The binder covers a patch of a bacterial glutathione-dependent formaldehyde-activating enzyme where aromatic and methionine side chains, drawn from strands, loops and short helices, lie among serines and a few charged residues. All structures and binding effects described here come from a model, and none is an experimental result.

Target sequence: MASTTGGCLCGAARYRLTEAPTSYGACHCGMCRRWSGGIELGVQVMPGGITWEADETVETYASSVWAERGFCRTCGSNLFWRLTAEGPMQGMMSLSAGSLDDMSGLLFDTEVYIDAKPDSHAFAGERKRMTEADVMAMVNAGGAP

Starting binder: GERLRELMREALERMKRKAEESGDPEVEFSYEAYRLEMTMAAMFLPEEEAEELIEEFEKSFDKKMKRILRRRRRRRRRR

Here is the predicted structure of the unmutated complex.
Amino acid sequence: MASTTGGCLCGAARYRLTEAPTSYGACHCGMCRRWSGGIELGVQVMPGGITWEADETVETYASSVWAERGFCRTCGSNLFWRLTAEGPMQGMMSLSAGSLDDMSGLLFDTEVYIDAKPDSHAFAGERKRMTEADVMAMVNAGGAP
Amino acid sequence: GERLRELMREALERMKRKAEESGDPEVEFSYEAYRLEMTMAAMFLPEEEAEELIEEFEKSFDKKMKRILRRRRRRRRRR
């Protein structure tokens, strides 16, 4: 079972989730590739679903007018993409799954932007794989996946 | 729905064309970032708010592209 706690590599940034995550997905888009240095694996956390127990080193990069990426400024660990646009979903985030203290039991259920993945690798196993067109088709289809 | 997805597609196509025509790698990276952010944010907003978000997105991208290209032109004028 996945942990409800996590943080950065050096331990300076620490958080607790209100409920244990059950699944994660991979994003193959070029932005996530460049940000993570590999393949970004994320868990969705709804607004109010996270409490920071230590956040002095958490720094943000405003990636757009409505979203930011968070990281530990001491060790460089990627922590999240977070929606900053005002509204009911403000603060929803994709939390970097590798920041969880324990990922045991998480279901790897989705890959998005599969059409941007290099041909040189692939994750084993069966799961939902979405192209950019598939992601676009889900816009306004009922909210959360 | 369908109207929102069409508006998004059209805005993204305009932004993509501008990025390609610029030939500037920083502009092209900015387009990629904006594309991802637009689609992810739109999945979580009511349709009317998402439509307004698309307009803000494109305007913000245009401003960033102009800033990048202006910096490139100033570099070319040195000496």

The binder has three helices, and the second makes most of the contacts. Each step mutates the binder and compares the variant with the running best, initially the starting design.

The first step changes glutamate 37 to arginine, and predicted affinity falls. Glu37, in the second helix, hydrogen-bonds to the target's Ser63, Trp81 and Trp66 backbone. The variant cannot be placed reliably, but arginine is longer, oppositely charged and a poor substitute for a hydrogen-bond acceptor.

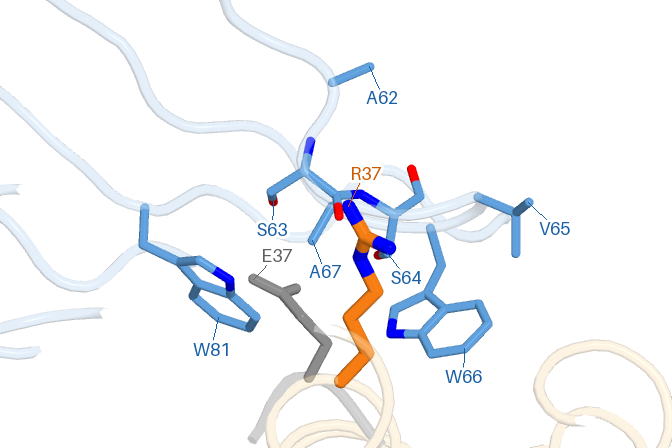
Glutamate 37 to arginine, overlaid on the earlier pose near Ser63, Trp66 and Trp81, with the old side chain gray, the new one orange and target residues blue. The close-ups each come from a single predicted structure, whose polar contacts are dashed; the text goes by what most predictions agree on, which may be fewer bonds.

With phenylalanine 57 to leucine, the binder is predicted to bind worse. The original ring, in the third helix, rests against the target's Trp66. Leucine may fit there less well, though its position is uncertain.

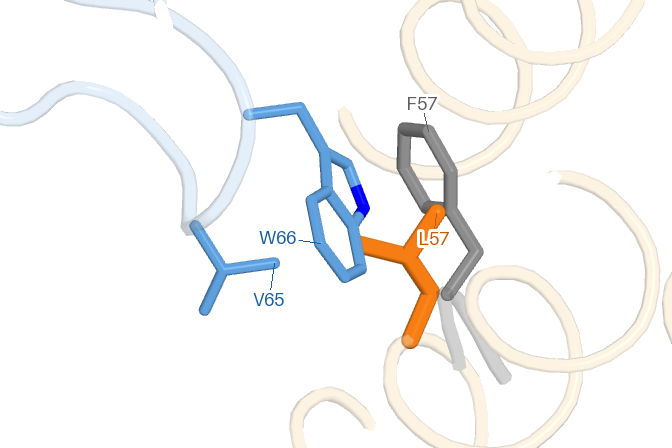
Phenylalanine 57 to leucine, beside the target's Val65 and Trp66.

Next, phenylalanine 29 to glutamate and threonine 39 to alanine together come out behind in the prediction. In the second helix, Phe29 meets the target's Met31 and Arg34, while Thr39 meets Met136. Both mutations remove nonpolar surface, but no dependable pose emerges and either could be responsible.

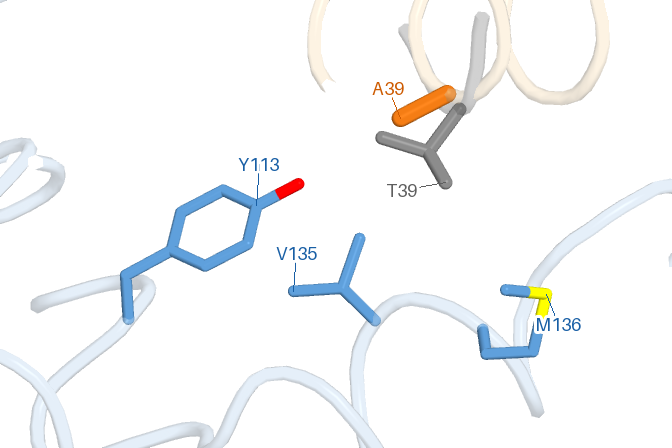
Threonine 39 to alanine, overlaid on the earlier pose near the target's Tyr113, Val135 and Met136.

Pairing leucine 4 to alanine with phenylalanine 57 to alanine leaves predicted affinity about level, and the starting design stays. Leu4, in the first helix, lies against the target's Val139, and Phe57 against Trp66. The variant's pose is doubtful, yet the result cautions against blaming the earlier Leu57 setback simply on a missing ring.

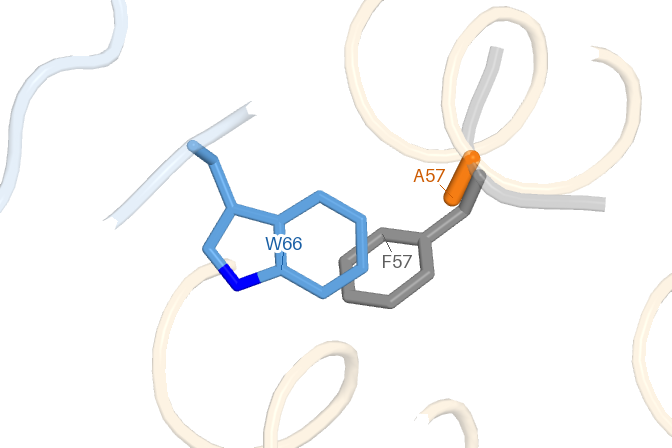
Phenylalanine 57 to alanine, next to the target's Trp66.

Glycine 1 to leucine, with phenylalanine 44 to glycine, makes the design less likely to bind, by the model. Gly1 only grazes the target's Asn140, whereas Phe44, at the end of the second helix, contacts Met92. Glycine removes that side chain and may loosen the helix, although the pose is unresolved and neither mutation is isolated.

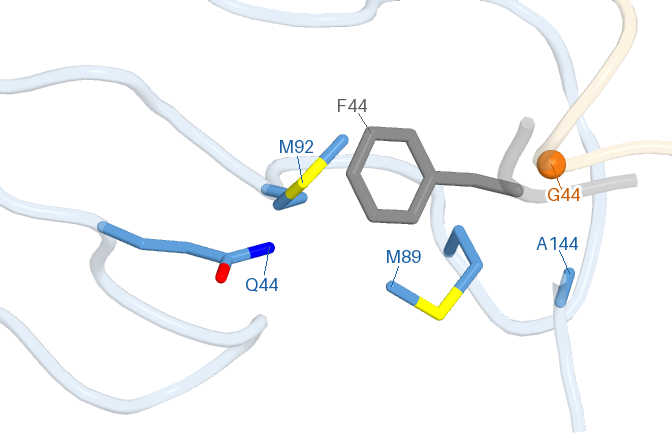
Phenylalanine 44 to glycine, with the target's Gln44, Met89, Met92 and Ala144.

On changing threonine 39 to isoleucine, predicted affinity rises, and the variant becomes the running best. Threonine contacts the target's Met136, while isoleucine also reaches Glu132 and Val135. A larger, fully nonpolar side chain probably fills the space along this target helix better.

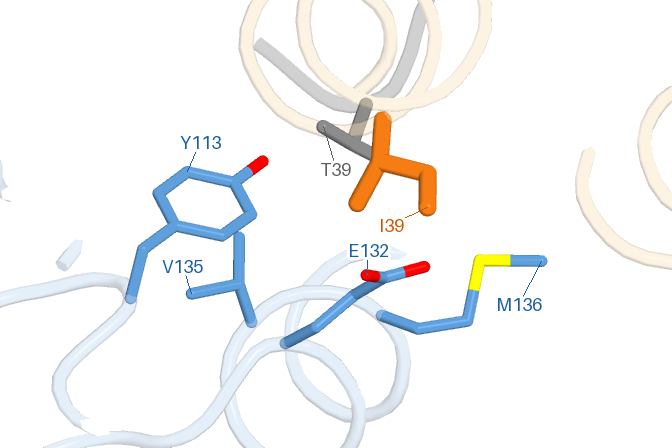
Threonine 39 to isoleucine, among the target's Glu132, Val135 and Met136.

Isoleucine 39 to alanine, combined with glutamate 56 to aspartate, is predicted to bind worse, so Ile39 is kept. Alanine is probably too short to span the same target residues, and aspartate shortens a third-helix side chain that touches the target's Val65. With no trustworthy pose, their effects cannot be separated.

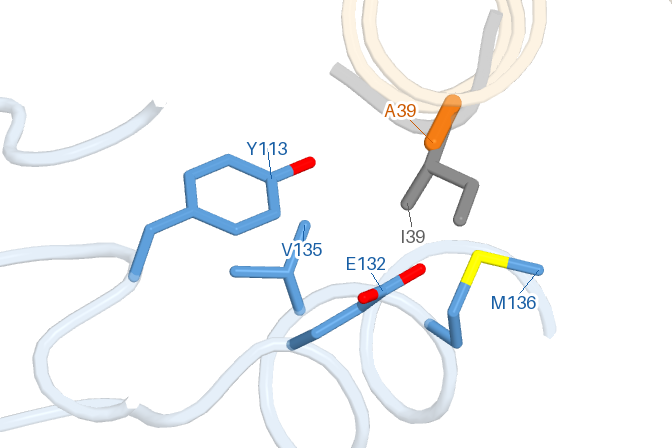
Isoleucine 39 to alanine, near the target's Glu132, Val135 and Met136.

In the first helix, arginine 5 to lysine and methionine 8 to phenylalanine come out behind in the prediction. Arg5 hydrogen-bonds to the target's Asn140, and Met8 leans on Met136. Lysine offers fewer hydrogen-bonding groups and phenylalanine is less pliable, so either might disturb the fit; the model cannot place the variant with confidence.

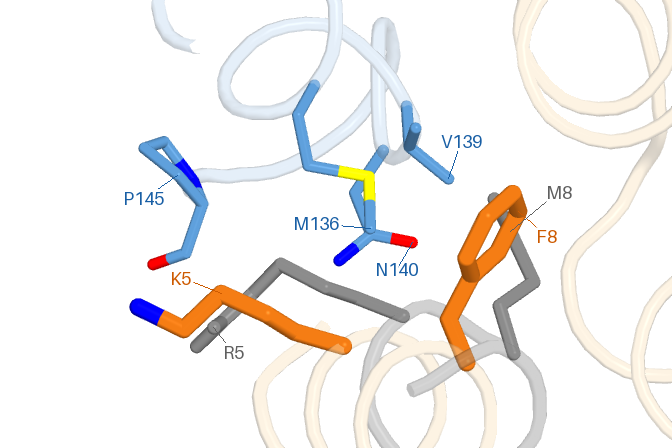
Arginine 5 to lysine and methionine 8 to phenylalanine, by the target's Met136, Val139 and Asn140.

Predicted affinity falls with phenylalanine 44 to leucine. In the running best, the ring sits among the target's Leu83, Met89, Met92 and Ala144. The new pose is uncertain, but since leucine is also hydrophobic, the ring's size or flat shape seems to matter.

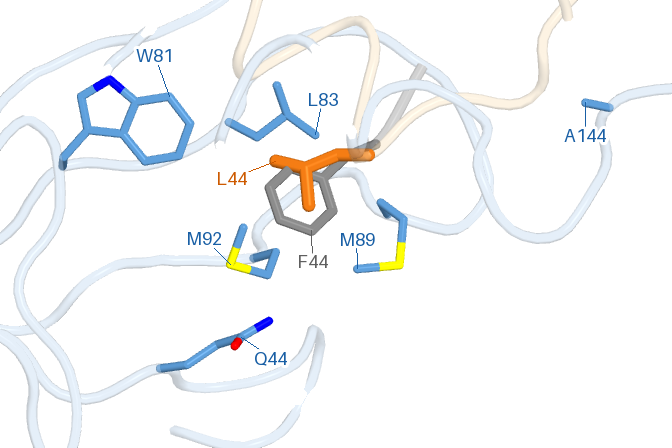
Phenylalanine 44 to leucine, among the target's Leu83, Met89, Met92 and Ala144.

Glutamate 37 to isoleucine is predicted to bind far worse. Glu37 now hydrogen-bonds to the target's Ser63, Ser64 and Trp81. An isoleucine side chain can make none of these bonds, which plausibly explains why the model finds no convincing arrangement.

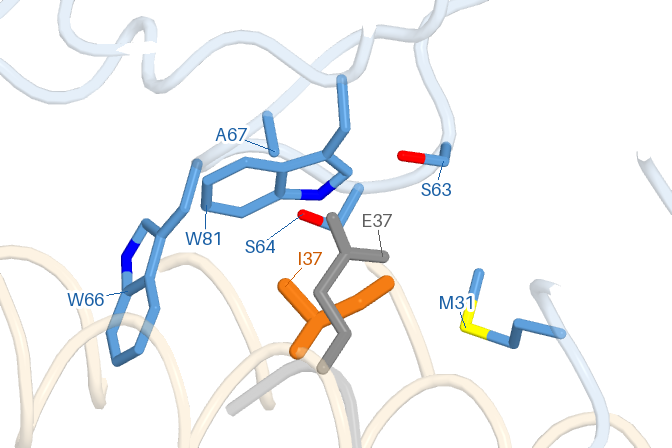
Glutamate 37 to isoleucine, overlaid on the earlier pose near the target's Ser63, Ser64 and Trp81.

With phenylalanine 44 to arginine and leucine 45 to valine, the design is less likely to bind, by the model. Arg44 keeps the target's Met89 and Met92 but loses Leu83 and Ala144. In the adjoining binder loop, Val45 gives up the target's Trp66 and only brushes Leu83 and Ala85. Thinner hydrophobic contact at both positions may account for the drop.

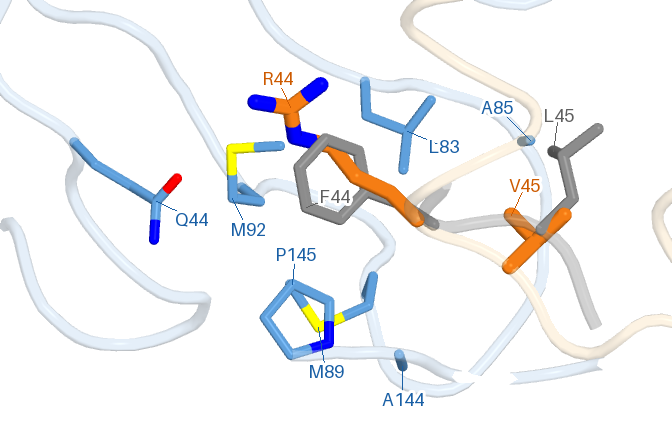
Phenylalanine 44 to arginine and leucine 45 to valine, near the target's Leu83, Ala85, Met89 and Met92.

Phenylalanine 29 to asparagine, with leucine 36 to phenylalanine, hardly moves the prediction and is not carried forward. Asn29 retains little of the contact with the target's Arg34. Phe36, in the second helix, keeps Cys29 and Tyr113 and adds Gly30, but loses Glu132 and a backbone hydrogen bond involving Tyr113. Smaller shifts occur around the target's Trp66, and gains and losses may cancel.

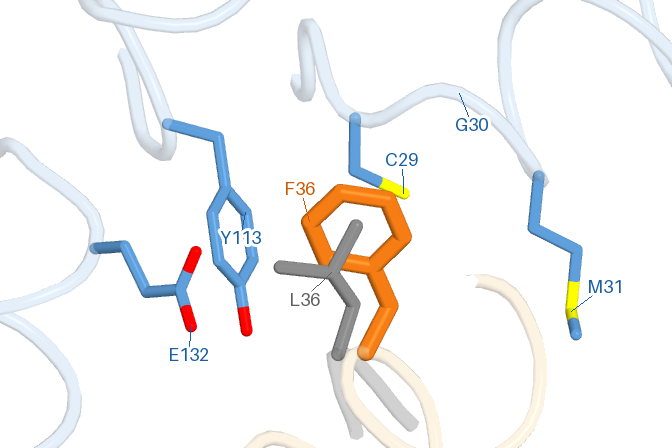
Leucine 36 to phenylalanine, beside the target's Cys29, Gly30 and Tyr113.

The combination of arginine 5 to lysine and alanine 42 to methionine comes out behind in the prediction. Lys5 loses the hydrogen bond to the target's Asn140. Met42, in the second helix, presses on Trp66 and Val139, which alanine only skims, but binder residues Met43 and Leu45 lose their contacts there, and Glu37 its bond to Ser64. The added bulk may displace its neighbors, though Lys5 could equally be the cause.

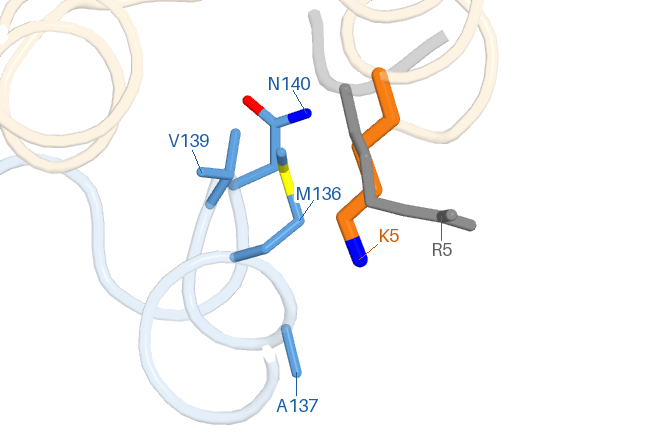
Arginine 5 to lysine, near the target's Met136, Ala137, Val139 and Asn140.

For glutamate 37 to alanine, predicted affinity falls sharply and the pose becomes unreliable. Alanine is too small to crowd the site, so the likely cause is the loss of hydrogen bonds to the target's Ser63, Ser64 and Trp81.

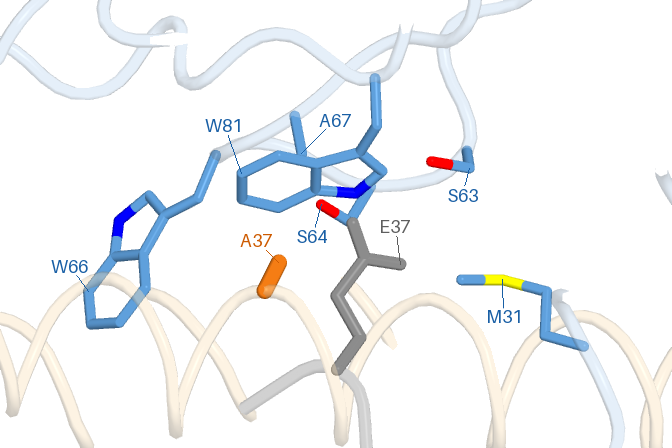
Glutamate 37 to alanine, with the target's Ser63, Ser64 and Trp81.

Phenylalanine 29 to methionine, alongside glutamate 37 to lysine, is far less likely to bind, by the model. Phe29 normally lies against the target's Arg34, and Glu37 accepts hydrogen bonds that lysine cannot. No clear pose results. The single mutations at position 37 make lysine the stronger suspect, without clearing Met29.

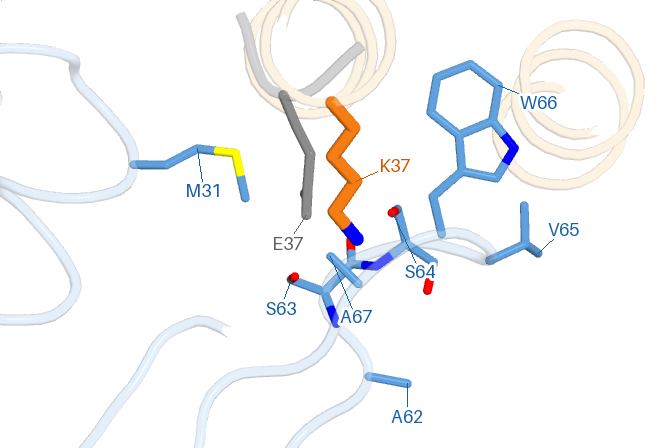
Glutamate 37 to lysine, overlaid on the earlier pose near the target's Ser63, Ser64 and Trp66.

Leucine 53 to methionine, in the third helix, is predicted to bind about as well, and the running best stands. Methionine still touches the target's Trp66, though a backbone hydrogen bond there disappears and binder residues Glu37 and Ile39 shed some contacts. Either flexible or branched hydrophobic bulk appears acceptable here.

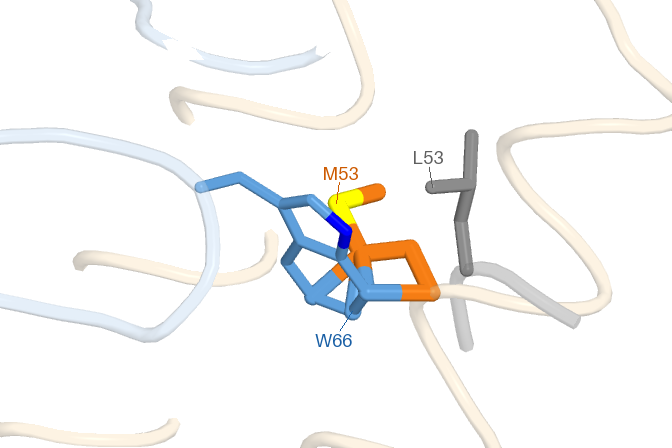
Leucine 53 to methionine, against the target's Trp66.

With alanine 33 to asparagine, the design comes out far ahead in the prediction and becomes the running best. Both residues, in the second helix, contact the target's Met31, while the binder's Glu37 stops touching it. These contacts do not explain so large a gain.

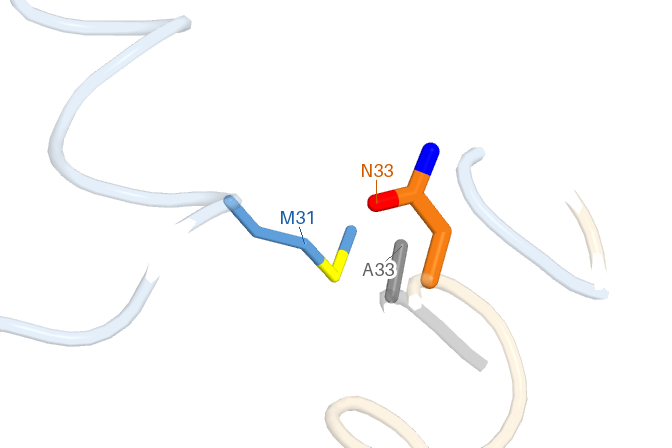
Alanine 33 to asparagine, next to the target's Met31.

Predicted affinity rises with leucine 36 to tyrosine and methionine 43 to arginine, and both are carried forward. Tyr36 keeps the target's Cys29, Met31 and Tyr113 and adds Gly30. Met43's backbone hydrogen bond to the target's Ala144 gives way to Arg43 lying along Val135 and Val139, presumably through its long aliphatic stem. The binder's Arg5 also gains Ala137, and its Met40 gains Val112 and Val135. Broader contact may explain the improvement, but neither mutation can be credited alone.

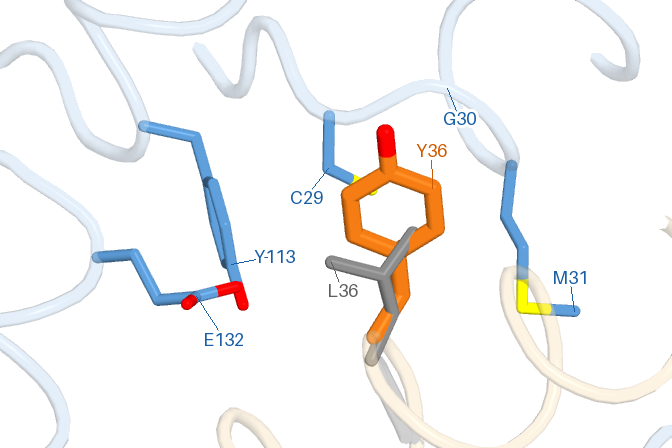
Leucine 36 to tyrosine, among the target's Cys29, Gly30, Met31 and Tyr113.

The best design overall carries Asn33, Tyr36, Ile39 and Arg43. It is predicted to bind far better than the start, with a confidently modelled interface.

Final binder: GERLRELMREALERMKRKAEESGDPEVEFSYENYRYEMIMAARFLPEEEAEELIEEFEKSFDKKMKRILRRRRRRRRRR

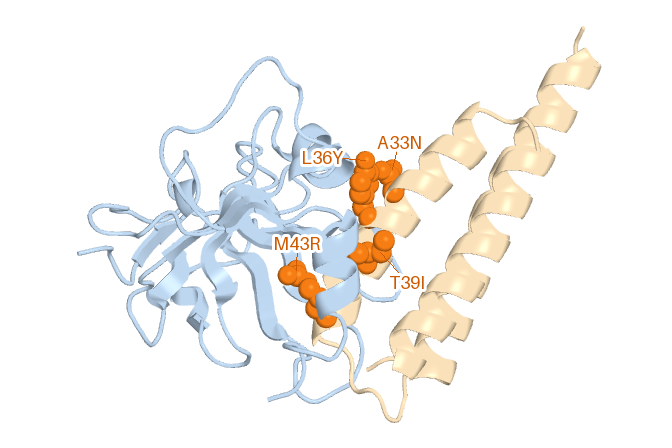
The final complex, with the target pale blue, the binder pale orange and side chains that differ from the start as orange spheres.

Against this target, the predictions favor an interface built on the binder's second helix. Position 37 calls for glutamate, hydrogen-bonded to the target's Ser63, Ser64 and Trp81. Position 39 suits a branched hydrophobic side chain against Val135 and Met136, and position 44 a phenylalanine ring near Met89 and Met92. Asparagine is strongly favored over alanine at 33, for unclear reasons, and Tyr36 and Arg43 are favored as a pair. Around this core, the binder's Arg35 forms a salt bridge with the target's Glu132, the first helix covers Met136 and Val139, and nonpolar binder residues at 38, 41, 45, 53 and 57 surround Trp66, with some latitude at 53 and mixed evidence at 57.

The predictions argue against basic or nonpolar residues at 37 and against shrinking the ring at 44. They also disfavor alanine at 39, lysine at 5, arginine at 44 and methionine at 42, though these appear only in paired mutations.